A phenylalanine set among loop residues, between a tyrosine and a serine, is the landmark of this site on an IclR family transcriptional regulator. The design facing it is an 80-residue helical minibinder. Nothing here is measured: structures and outcomes alike are predictions.

Target sequence: MVCAHLCRAFGRAGIIDTGGACAPTCDAPGTGKKAQPLKTTTPQTTAGEKRSGTIQSVSIATRFLMVLANAESELALGEVARRTGTGGSTAHRYLQSLVKEGLAKQDPASGLYDLGSAALSIGIGALKRVDAVEIAAQRMKALTHSHALSGGVAIWTDRGPTLVRWYRSAYFSINPLALGDILPIDNTACGLVFQAFLPKATIDAARRQQPPHFRGKPPAKAVLDEVRERCWSEMTSHLLSNVTGQAAPVFDAQHEIVCAVTTVSDLGQLKSPEDRVALFREASLINQSTGGRAFSADSP

Starting binder: GLREYQLEQHRRMFRRFRELIREFSEEFPDFDRKKFDEKLEKLMRKAEETDDHEEVIDEIKEFEKEMKKAYYEIREKAER

Predicted complex (target, then binder):
């Protein structure tokens, strides 16, 4: 186990207080899970629980909305009931209330249910306020603190990948990286991620702006294809004292790469499976929050 | 060029080691600051004088391991 315990014991890791690989994406956004109903009948009453500060009807109504949001098409009452794990009469009552509020709609000819105009308005409001870099930053700050890692967020600039957030969670984070560093395109995990998802012309232009000693061997096509598929890179950088970095992309709602999230291993050590999974999971969650591509691979 | 860049990355790492040594010795009087300061200074001089970049990296790895071990042992004793 890496010095996570030791790092926490120092308490200096979070100086700044108080933060799923990418398989090739399917073209259908996020609703391919016509899977089985959630555990069919968990009556999620929290009346007896210590944390019963929630309103059950809101929780249940949200379940109906999410079923409609994740569907590839309009759904019949029976199908909605099945996917929500509710009885037909319960489903009908919730759907009718949602229709009344404009959060759902029912086609008068077919009787099928879909999201309504109020749901659209809410979605638009949320989209207008998405800041992908800040979402990434907040989650990376929490991850690095909880797992005693060094890591952060890189954006693309005309000079290549540039660290705009950098969190050192532990005293034993001796890597040479710092906030504001411009990373070599050909020799870093972040560089590989950006090469996978940005146009080659954009990459080549930035490569020319970097010092000649930053230029390494460009990655083979198969390497880039793997990154595109898995949404994950790991690379040892000779230029950075052989620090090994991990990186994953963050996309916006138009599925364009906005930034990369990254961690670095302790010098000469492999990143633990647990810490790899943790970064990948965080990247997946960030992408959910930005409306980006779904990560469909299991893990890095 | 390349050598100067690589040396600068090593220097950043050395600076962080020095900070850690100071902090460890302030937190735990039993941490052998003098031992680690002397070892770090030798490593820093070697990095400035040699062209064998990989050897320097290997020595940095070994230094880090030794420092972690020493600190961890002292902290465990203090928690008792």
């Amino acid at each position: 186990m890496v010095c996570a315990h030791l790092c926490r014991a120092f308490g200096r890791a979070g100086i700044i207080d108080t933060g799923g690989a990418c398989a090739p994406t399917c073209d259908a956004p996020g609703t391919g899970k016509k899977a089985q109903p959630l555990k069919t009948t968990t009556p999620q009453t929290t009346a007896g629980e210590k944390r019963s500060g929630t309103i059950q009807s809101v929780s249940i109504a949200t379940r109906f909305l999410m079923v409609l949001a994740n569907a590839e098409s309009e759904l019949a009452l029976g199908e909605v009931a099945r996917r929500t794990g509710t009885g037909g009469s319960t489903a009908h009552r919730y759907l009718q209330s949602l229709v009344k509020e404009g959060l759902a709609k029912q086609d008068p000819a077919s009787g099928l249910y879909d999201l309504g105009s109020a749901a659209l308005s809410i979605g638009i409001g949320a989209l207008k306020r998405v800041d992908a870099v800040e979402i990434a930053a907040q989650r990376m700050k929490a991850l690095t603190h909880s797992h005693a890692l060094s890591g952060g967020v890189a954006i693309w600039t005309d000079r290549g990948p540039t660290l705009v957030r950098w969190y050192r969670s532990a005293y034993f984070s001796i890597n040479p990286l710092a906030l504001g560093d411009i990373l070599p395109i050909d020799n870093t995990a972040c560089g590989l991620v950006f090469q996978a998802f940005l146009p080659k012309a954009t990459i080549d232009a930035a490569r020319r702006q970097q010092p000649p000693h930053f230029r390494g061997k460009p990655p083979a096509k198969a390497v880039l294809d793997e990154v595109r598929e898995r949404c994950w890179s790991e690379m040892t950088s000779h230029l950075l004292s052989n620090v090994t970095g991990q990186a994953a992309p963050v996309f916006d709602a138009q599925h364009e790469i906005v930034c990369a999230v990254t961690t670095v291993s302790d010098l000469g050590q492999l990143k633990s499976p647990e810490d790899r999974v943790a970064l990948f999971r965080e990247a997946s969650l960030i992408n959910q929050s930005t409306g980006g591509r779904a990560f469909s691979a299991d893990s890095p | 060029g390349l050598r100067e860049y690589q040396l600068e990355q090593h220097r950043r790492m050395f600076r962080r080691f020095r900070e850690l040594i100071r902090e460890f010795s302030e937190e735990f009087p039993d941490f052998d600051r003098k031992k680690f300061d002397e070892k770090l200074e030798k490593l820093m001089r070697k990095a400035e004088e040699t062209d064998d970049h990989e050897e320097v990296i290997d020595e940095i790895k070994e230094f880090e391991k030794e420092m972690k071990k020493a600190y961890y042992e002292i902290r465990e004793k203090a928690e008792r």

Residues numbered up to 80 below are the binder's, and those with higher numbers are the target's. In the starting model, binder helix 1 runs from L2 and Y5 near target H213, through Q9, R12 and M13 around target P176, to L20 and F24 against target Y171 and that phenylalanine, F172. Helix 3 also reaches this loop, and meets target S241, N242 and the stretch from D266 to G268. Each variant is made from the running best and compared with it.

## Variant 1: L20->Y, K61->V, R75->K

With L20->Y, K61->V and R75->K together, the design is expected to be a stronger binder than the start. L20 lies against target Y171 and F172, whereas Y20 lies against F172 and I174 and hydrogen bonds to the backbone of S173. V61 keeps the lysine's contacts with L267 and G268, and position 75 has no steady contact either way. Binder Q9 also gains hydrogen bonds to L239 and S241, while H10 loses its bond to S241.

Tyrosine plausibly suits a loop offering both nonpolar side chains and exposed backbone, but no substitution can be credited alone. All three carry forward.

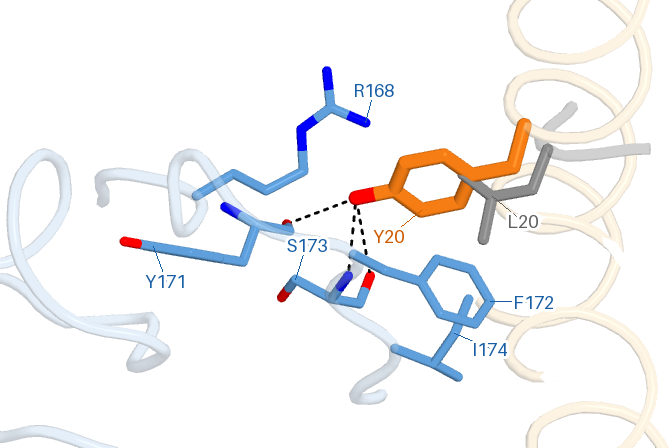
L20->Y near target R168, Y171, F172, S173 and I174, with the old side chain gray, the new one orange and target residues blue. Here and below, any dashes link polar atoms that lie close in one sampled model; some don't hold up in repeat predictions, and the text doesn't count them.

## Variant 2: Q9->F, F17->R, E23->D

The combination of Q9->F, F17->R and E23->D comes out far behind in the prediction and is dropped. F9 touches target P176, L177, L240 and S241 but cannot make the glutamine's hydrogen bonds. R17 keeps I174 and loses F172, bringing a charge to a nonpolar patch. Either change could be costly; position 23, with no steady target contact, is a less likely cause.

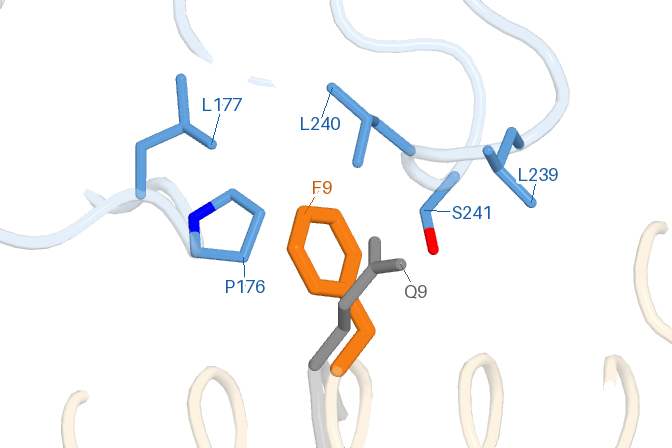
Q9->F with target P176, L177, L239, L240 and S241.

## Variant 3: Y5->F, Q6->H, R33->K

Predicted affinity is about the same after Y5->F, Q6->H and R33->K, so none is kept. F5 retains target H213, F214 and L239 and adds L240, which suggests that the ring matters more than the hydroxyl. H6 only grazes L239, and position 33, on helix 2, makes no lasting contact with the target.

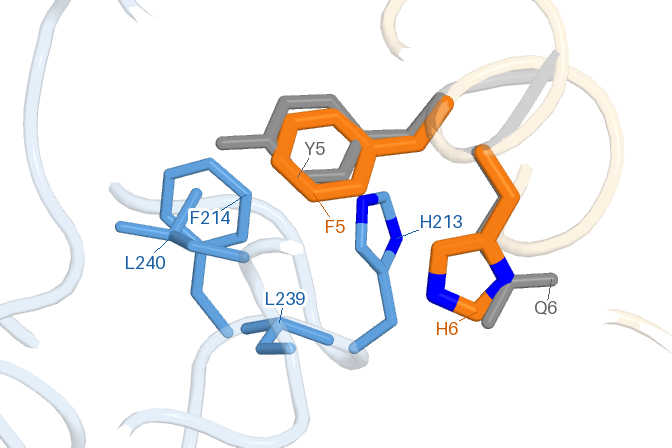
Y5->F and Q6->H beside target H213, F214, L239 and L240, with the old binder overlaid on the new pose.

## Variant 4: E64->S

On its own, E64->S is expected to enhance affinity, and it joins the running best. This helix 3 glutamate rests against target F172 and I174, while serine touches only F172, so added packing is not the explanation. In the starting model E64 sits near the acidic target D266. The gain may come from easing that repulsion, or from removing a carboxylate from nonpolar surroundings where it is poorly hydrated.

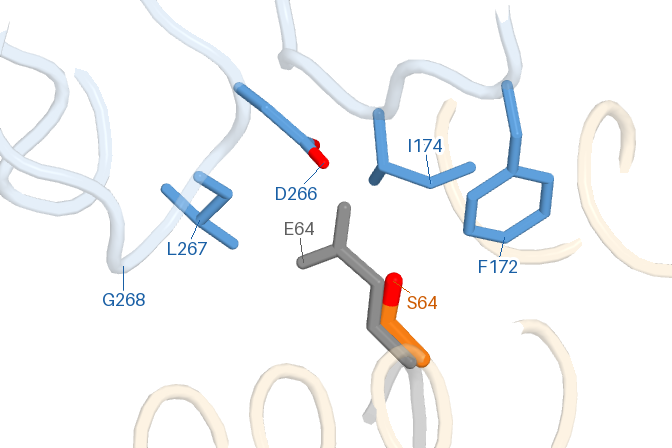
E64->S with target F172, I174, D266, L267 and G268.

## Variant 5: E54->K

Reversing a charge with E54->K leaves the design about as likely to bind, by the model. The helix 3 glutamate hydrogen bonds to target N242, and the lysine finds no steady partner. That bond seems to be worth little, perhaps because water can replace it. E54 stays.

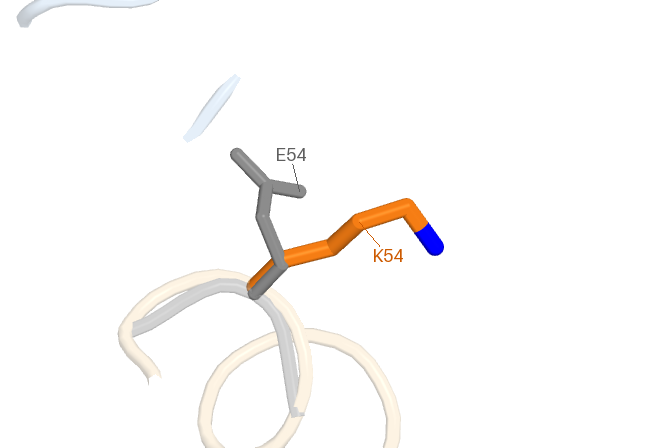
E54->K, with the old binder overlaid on the new pose and no target residue near enough to draw.

## Variant 6: K65->S

K65->S comes out level in the prediction and is not adopted. Although it adjoins position 64 on helix 3, neither lysine nor serine engages the target consistently here, so there is little to gain or lose.

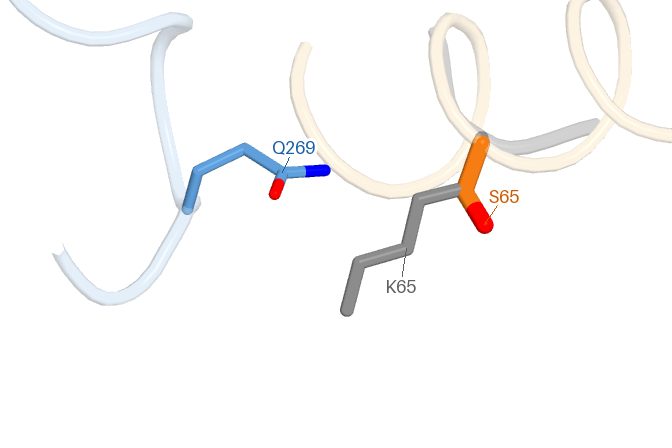
K65->S with target Q269.

## Variant 7: M13->Q

The substitution M13->Q is expected to give a weaker binder. Methionine, midway along helix 1, fits among target I174, N175, P176 and L267. Glutamine keeps P176 and hydrogen bonds to S241 and the I174 backbone, but gives up the other packing. Binder Q9 meanwhile loses its backbone bonds to L239 and S241 and its contact with L240. The new polar contacts apparently do not repay the lost nonpolar fit and the disturbed neighbour, and M13 is retained.

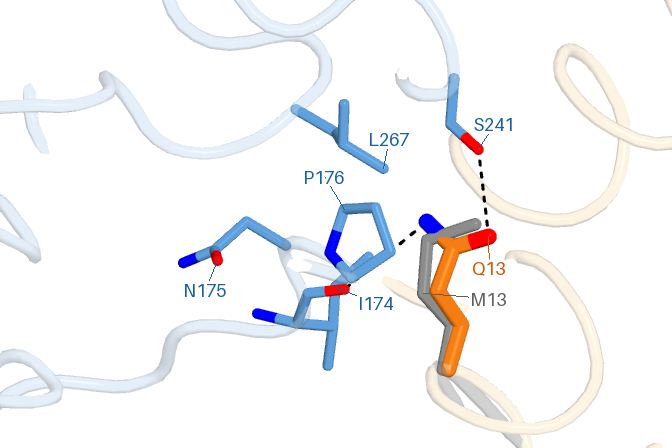
M13->Q among target I174, N175, P176, S241 and L267, with the old binder overlaid on the new pose.

## Variant 8: E54->M

No real change in affinity is expected from E54->M. Methionine leans on target N242 in place of the glutamate's hydrogen bond. With acidic, basic and nonpolar residues all faring alike, position 54 looks tolerant. The running best is unchanged.

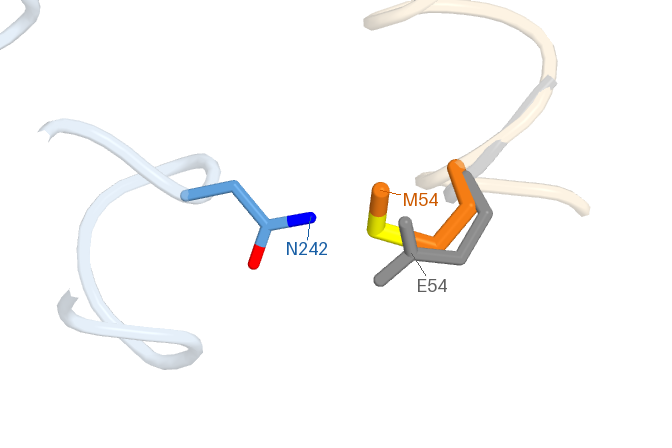
E54->M beside target N242.

## Variant 9: R16->K, F17->Y, I57->V

Making R16->K, F17->Y and I57->V leaves the design less likely to bind, by the model, and all are discarded. K16 leaves target R168 and I174 to hydrogen bond with N175 and L177. Y17 still meets F172 and I174, and V57 still meets S241, but binder M13 loses L267 and S64 loses F172. Looser packing may outweigh the new bonds, though the cost cannot be assigned to one substitution.

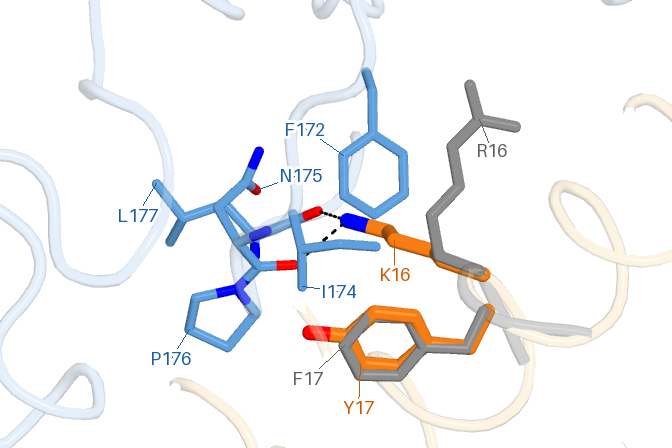
R16->K and F17->Y with target F172, I174, N175, P176 and L177, the old binder overlaid on the new pose.

## Variant 10: E19->K

With E19->K the design is neither ahead nor behind in the prediction. The helix 1 glutamate only brushes target R168, and lysine has no steady contact. Any attraction between E19 and R168 therefore seems minor. E19 remains.

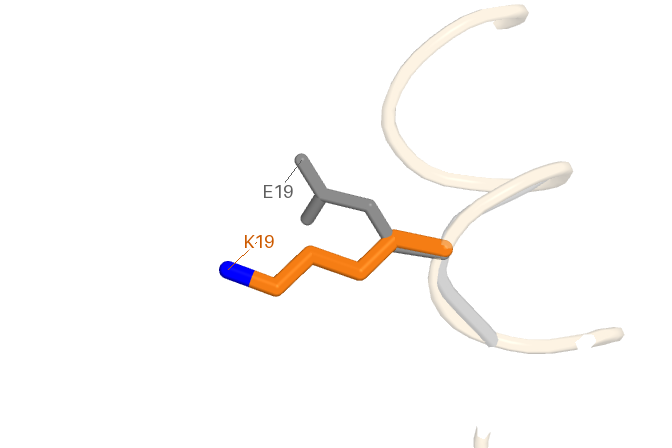
E19->K, with the old binder overlaid on the new pose and no target residue within drawing range.

## Variant 11: R16->I

R16->I is expected to bind about as well as the running best, which keeps R16. Both side chains lie against target R168 and I174, and isoleucine removes the close approach of two positive charges. Either that repulsion is mild or its relief is offset by something the contacts do not show.

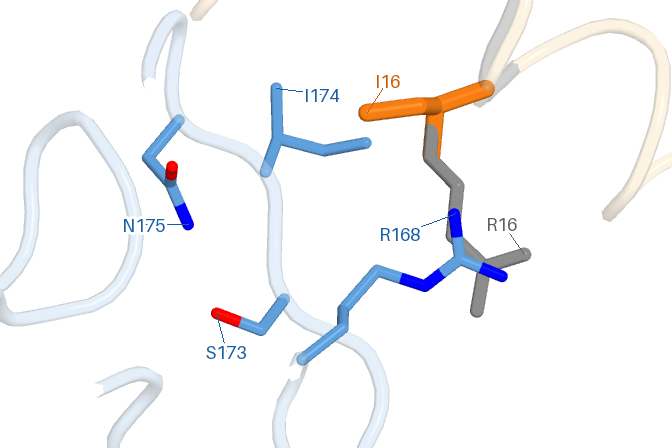
R16->I near target R168, S173, I174 and N175, with the old binder overlaid on the new pose.

## Variant 12: L2->N, F24->K, S64->A

Together, L2->N, F24->K and S64->A are expected to reduce affinity sharply and are not kept. N2 still touches target H213, but K24 loses the aromatic contact with F172, and A64 moves from F172 to I174. Binder Q9 also loses its hydrogen bonds to L239 and S241, while H10 gains one to S241. Uncovering F172 and loosening Q9 are both plausible causes, which this variant cannot separate.

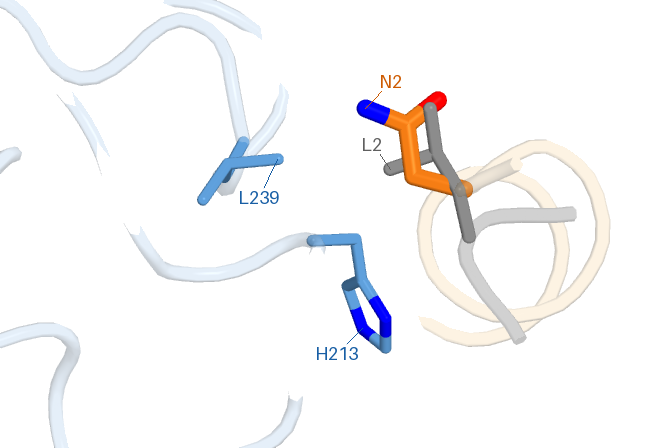
L2->N with target H213 and L239.

## Variant 13: R12->I, Y20->S, V61->Y

A much weaker binder is expected from R12->I, Y20->S and V61->Y, so the running best stands. I12 rests on target P176 but lacks the arginine's bond to its backbone and the salt bridge to D181. S20 keeps F172 while losing I174 and the S173 backbone bond. The bulkier Y61 contacts I174, D266 and L267, and the whole pose shifts. Lost anchoring and crowding could both contribute.

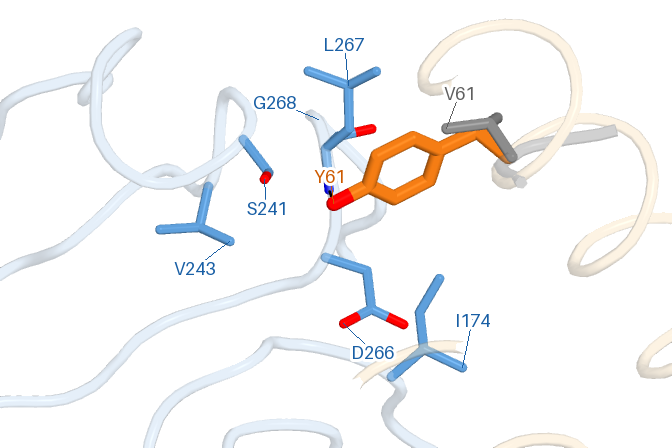
V61->Y with target I174, S241, V243, D266, L267 and G268.

## Variant 14: R12->I

Taken alone, R12->I comes out behind in the prediction. Again the salt bridge to target D181 and the P176 backbone bond give way to simple packing on P176. Binder R16 leaves I174 for the backbone of N175 and L177, and M13 loses L267. Arginine's reach and charge appear useful here, so it stays. The loss is smaller than in variant 13, suggesting that Y20->S, V61->Y or both add to the damage there.

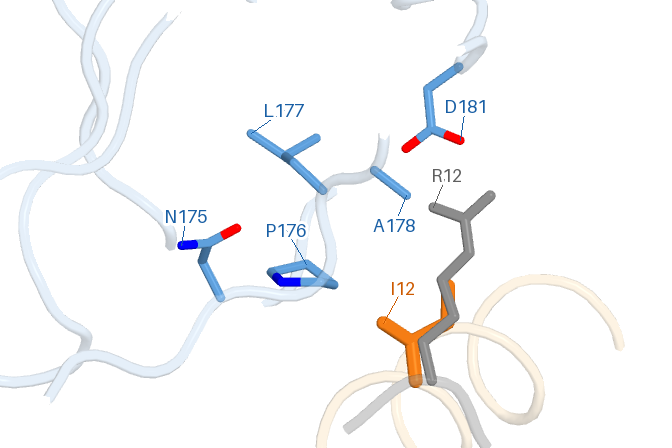
R12->I with target N175, P176, L177, A178 and D181.

## Variant 15: L2->M, R16->M, F17->W

By the model, L2->M, R16->M and F17->W make binding far less likely, and none carries forward. M2 adds target L239 to H213, M16 keeps R168 and I174, and W17 keeps F172 and I174, while binder S64 loses F172. These contacts do not explain so large a drop. One possibility is that tryptophan is too bulky for position 17.

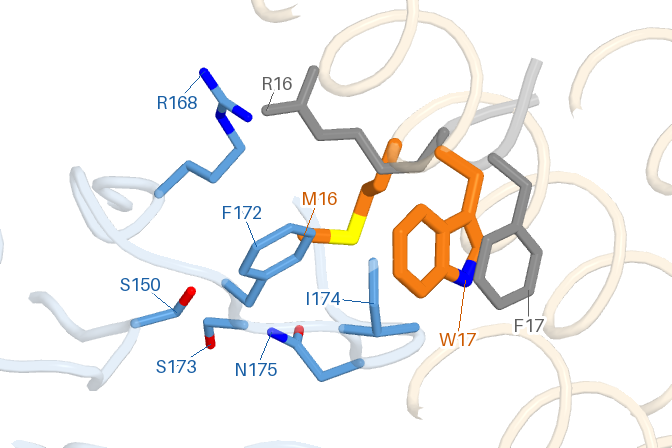
R16->M and F17->W with target S150, R168, F172, S173, I174 and N175.

## Variant 16: R16->W, E54->Y, S64->I

The set R16->W, E54->Y and S64->I falls far behind in the prediction and is set aside. W16 touches target R168 but loses I174. Y54 lies on N242 and bonds to the H238 backbone, and I64 trades F172 for I174 and L267. Since position 54 tolerates other changes, bulk at 16 or 64 is the likelier problem, though neither is tested alone.

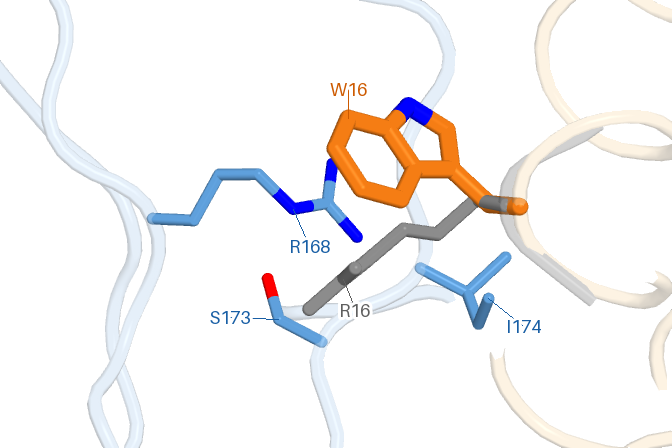
R16->W with target R168, S173 and I174.

## Variant 17: Q9->H

Q9->H leaves expected affinity essentially unchanged, and Q9 is retained. Histidine keeps target P176 and L240 and the hydrogen bond to the L239 backbone, but not the bonds to S241. A polar side chain that still reaches L239 may be enough.

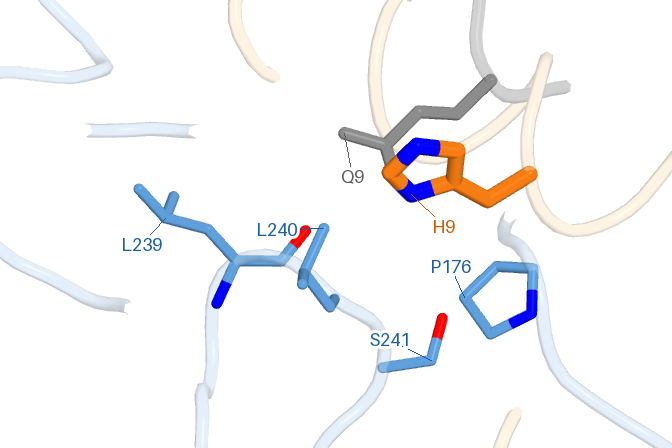
Q9->H with target P176, L239, L240 and S241.

## The overall best and what the target wants

The overall best is variant 4, which carries L20->Y, K61->V, E64->S and R75->K. It comes out far ahead of the start in the prediction, with a confidently modelled interface.

Final binder: GLREYQLEQHRRMFRRFREYIREFSEEFPDFDRKKFDEKLEKLMRKAEETDDHEEVIDEIVEFSKEMKKAYYEIKEKAER

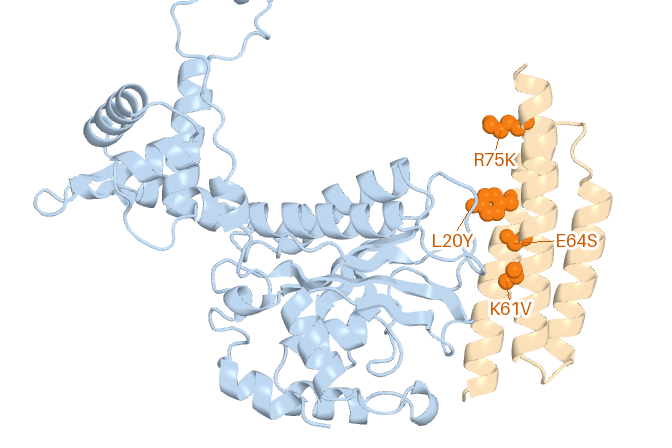
The whole final complex, with the target pale blue, the binder pale orange and side chains that differ from the start as orange spheres.

The predictions favor a close nonpolar cover over target F172 and I174. Binder F17 and Y20 contact both, F24, S64, M67 and K68 gather around F172, and M13 spans I174, P176 and L267. Around this core they favor polar groups that reach the target's loops: Y20 to the S173 backbone, glutamine or histidine at 9 to the L239 backbone, and R12 to the P176 backbone and D181.

The clearest preferences come from single substitutions: methionine over glutamine at 13, arginine over isoleucine at 12, and a small neutral serine over glutamate at 64. Support for phenylalanine at 17 and 24, tyrosine at 20 and valine at 61 is less direct, because it comes from combined changes. Positions 19, 54 and 65 tolerate the single substitutions tried, 16 accepts isoleucine, and 5 appears to accept either tyrosine or phenylalanine.

The predictions argue against adding charge beside F172 and I174 and, more tentatively, against bulkier residues at 16, 17, 61 and 64. They also disfavor gaining hydrogen bonds at the expense of the core's nonpolar packing.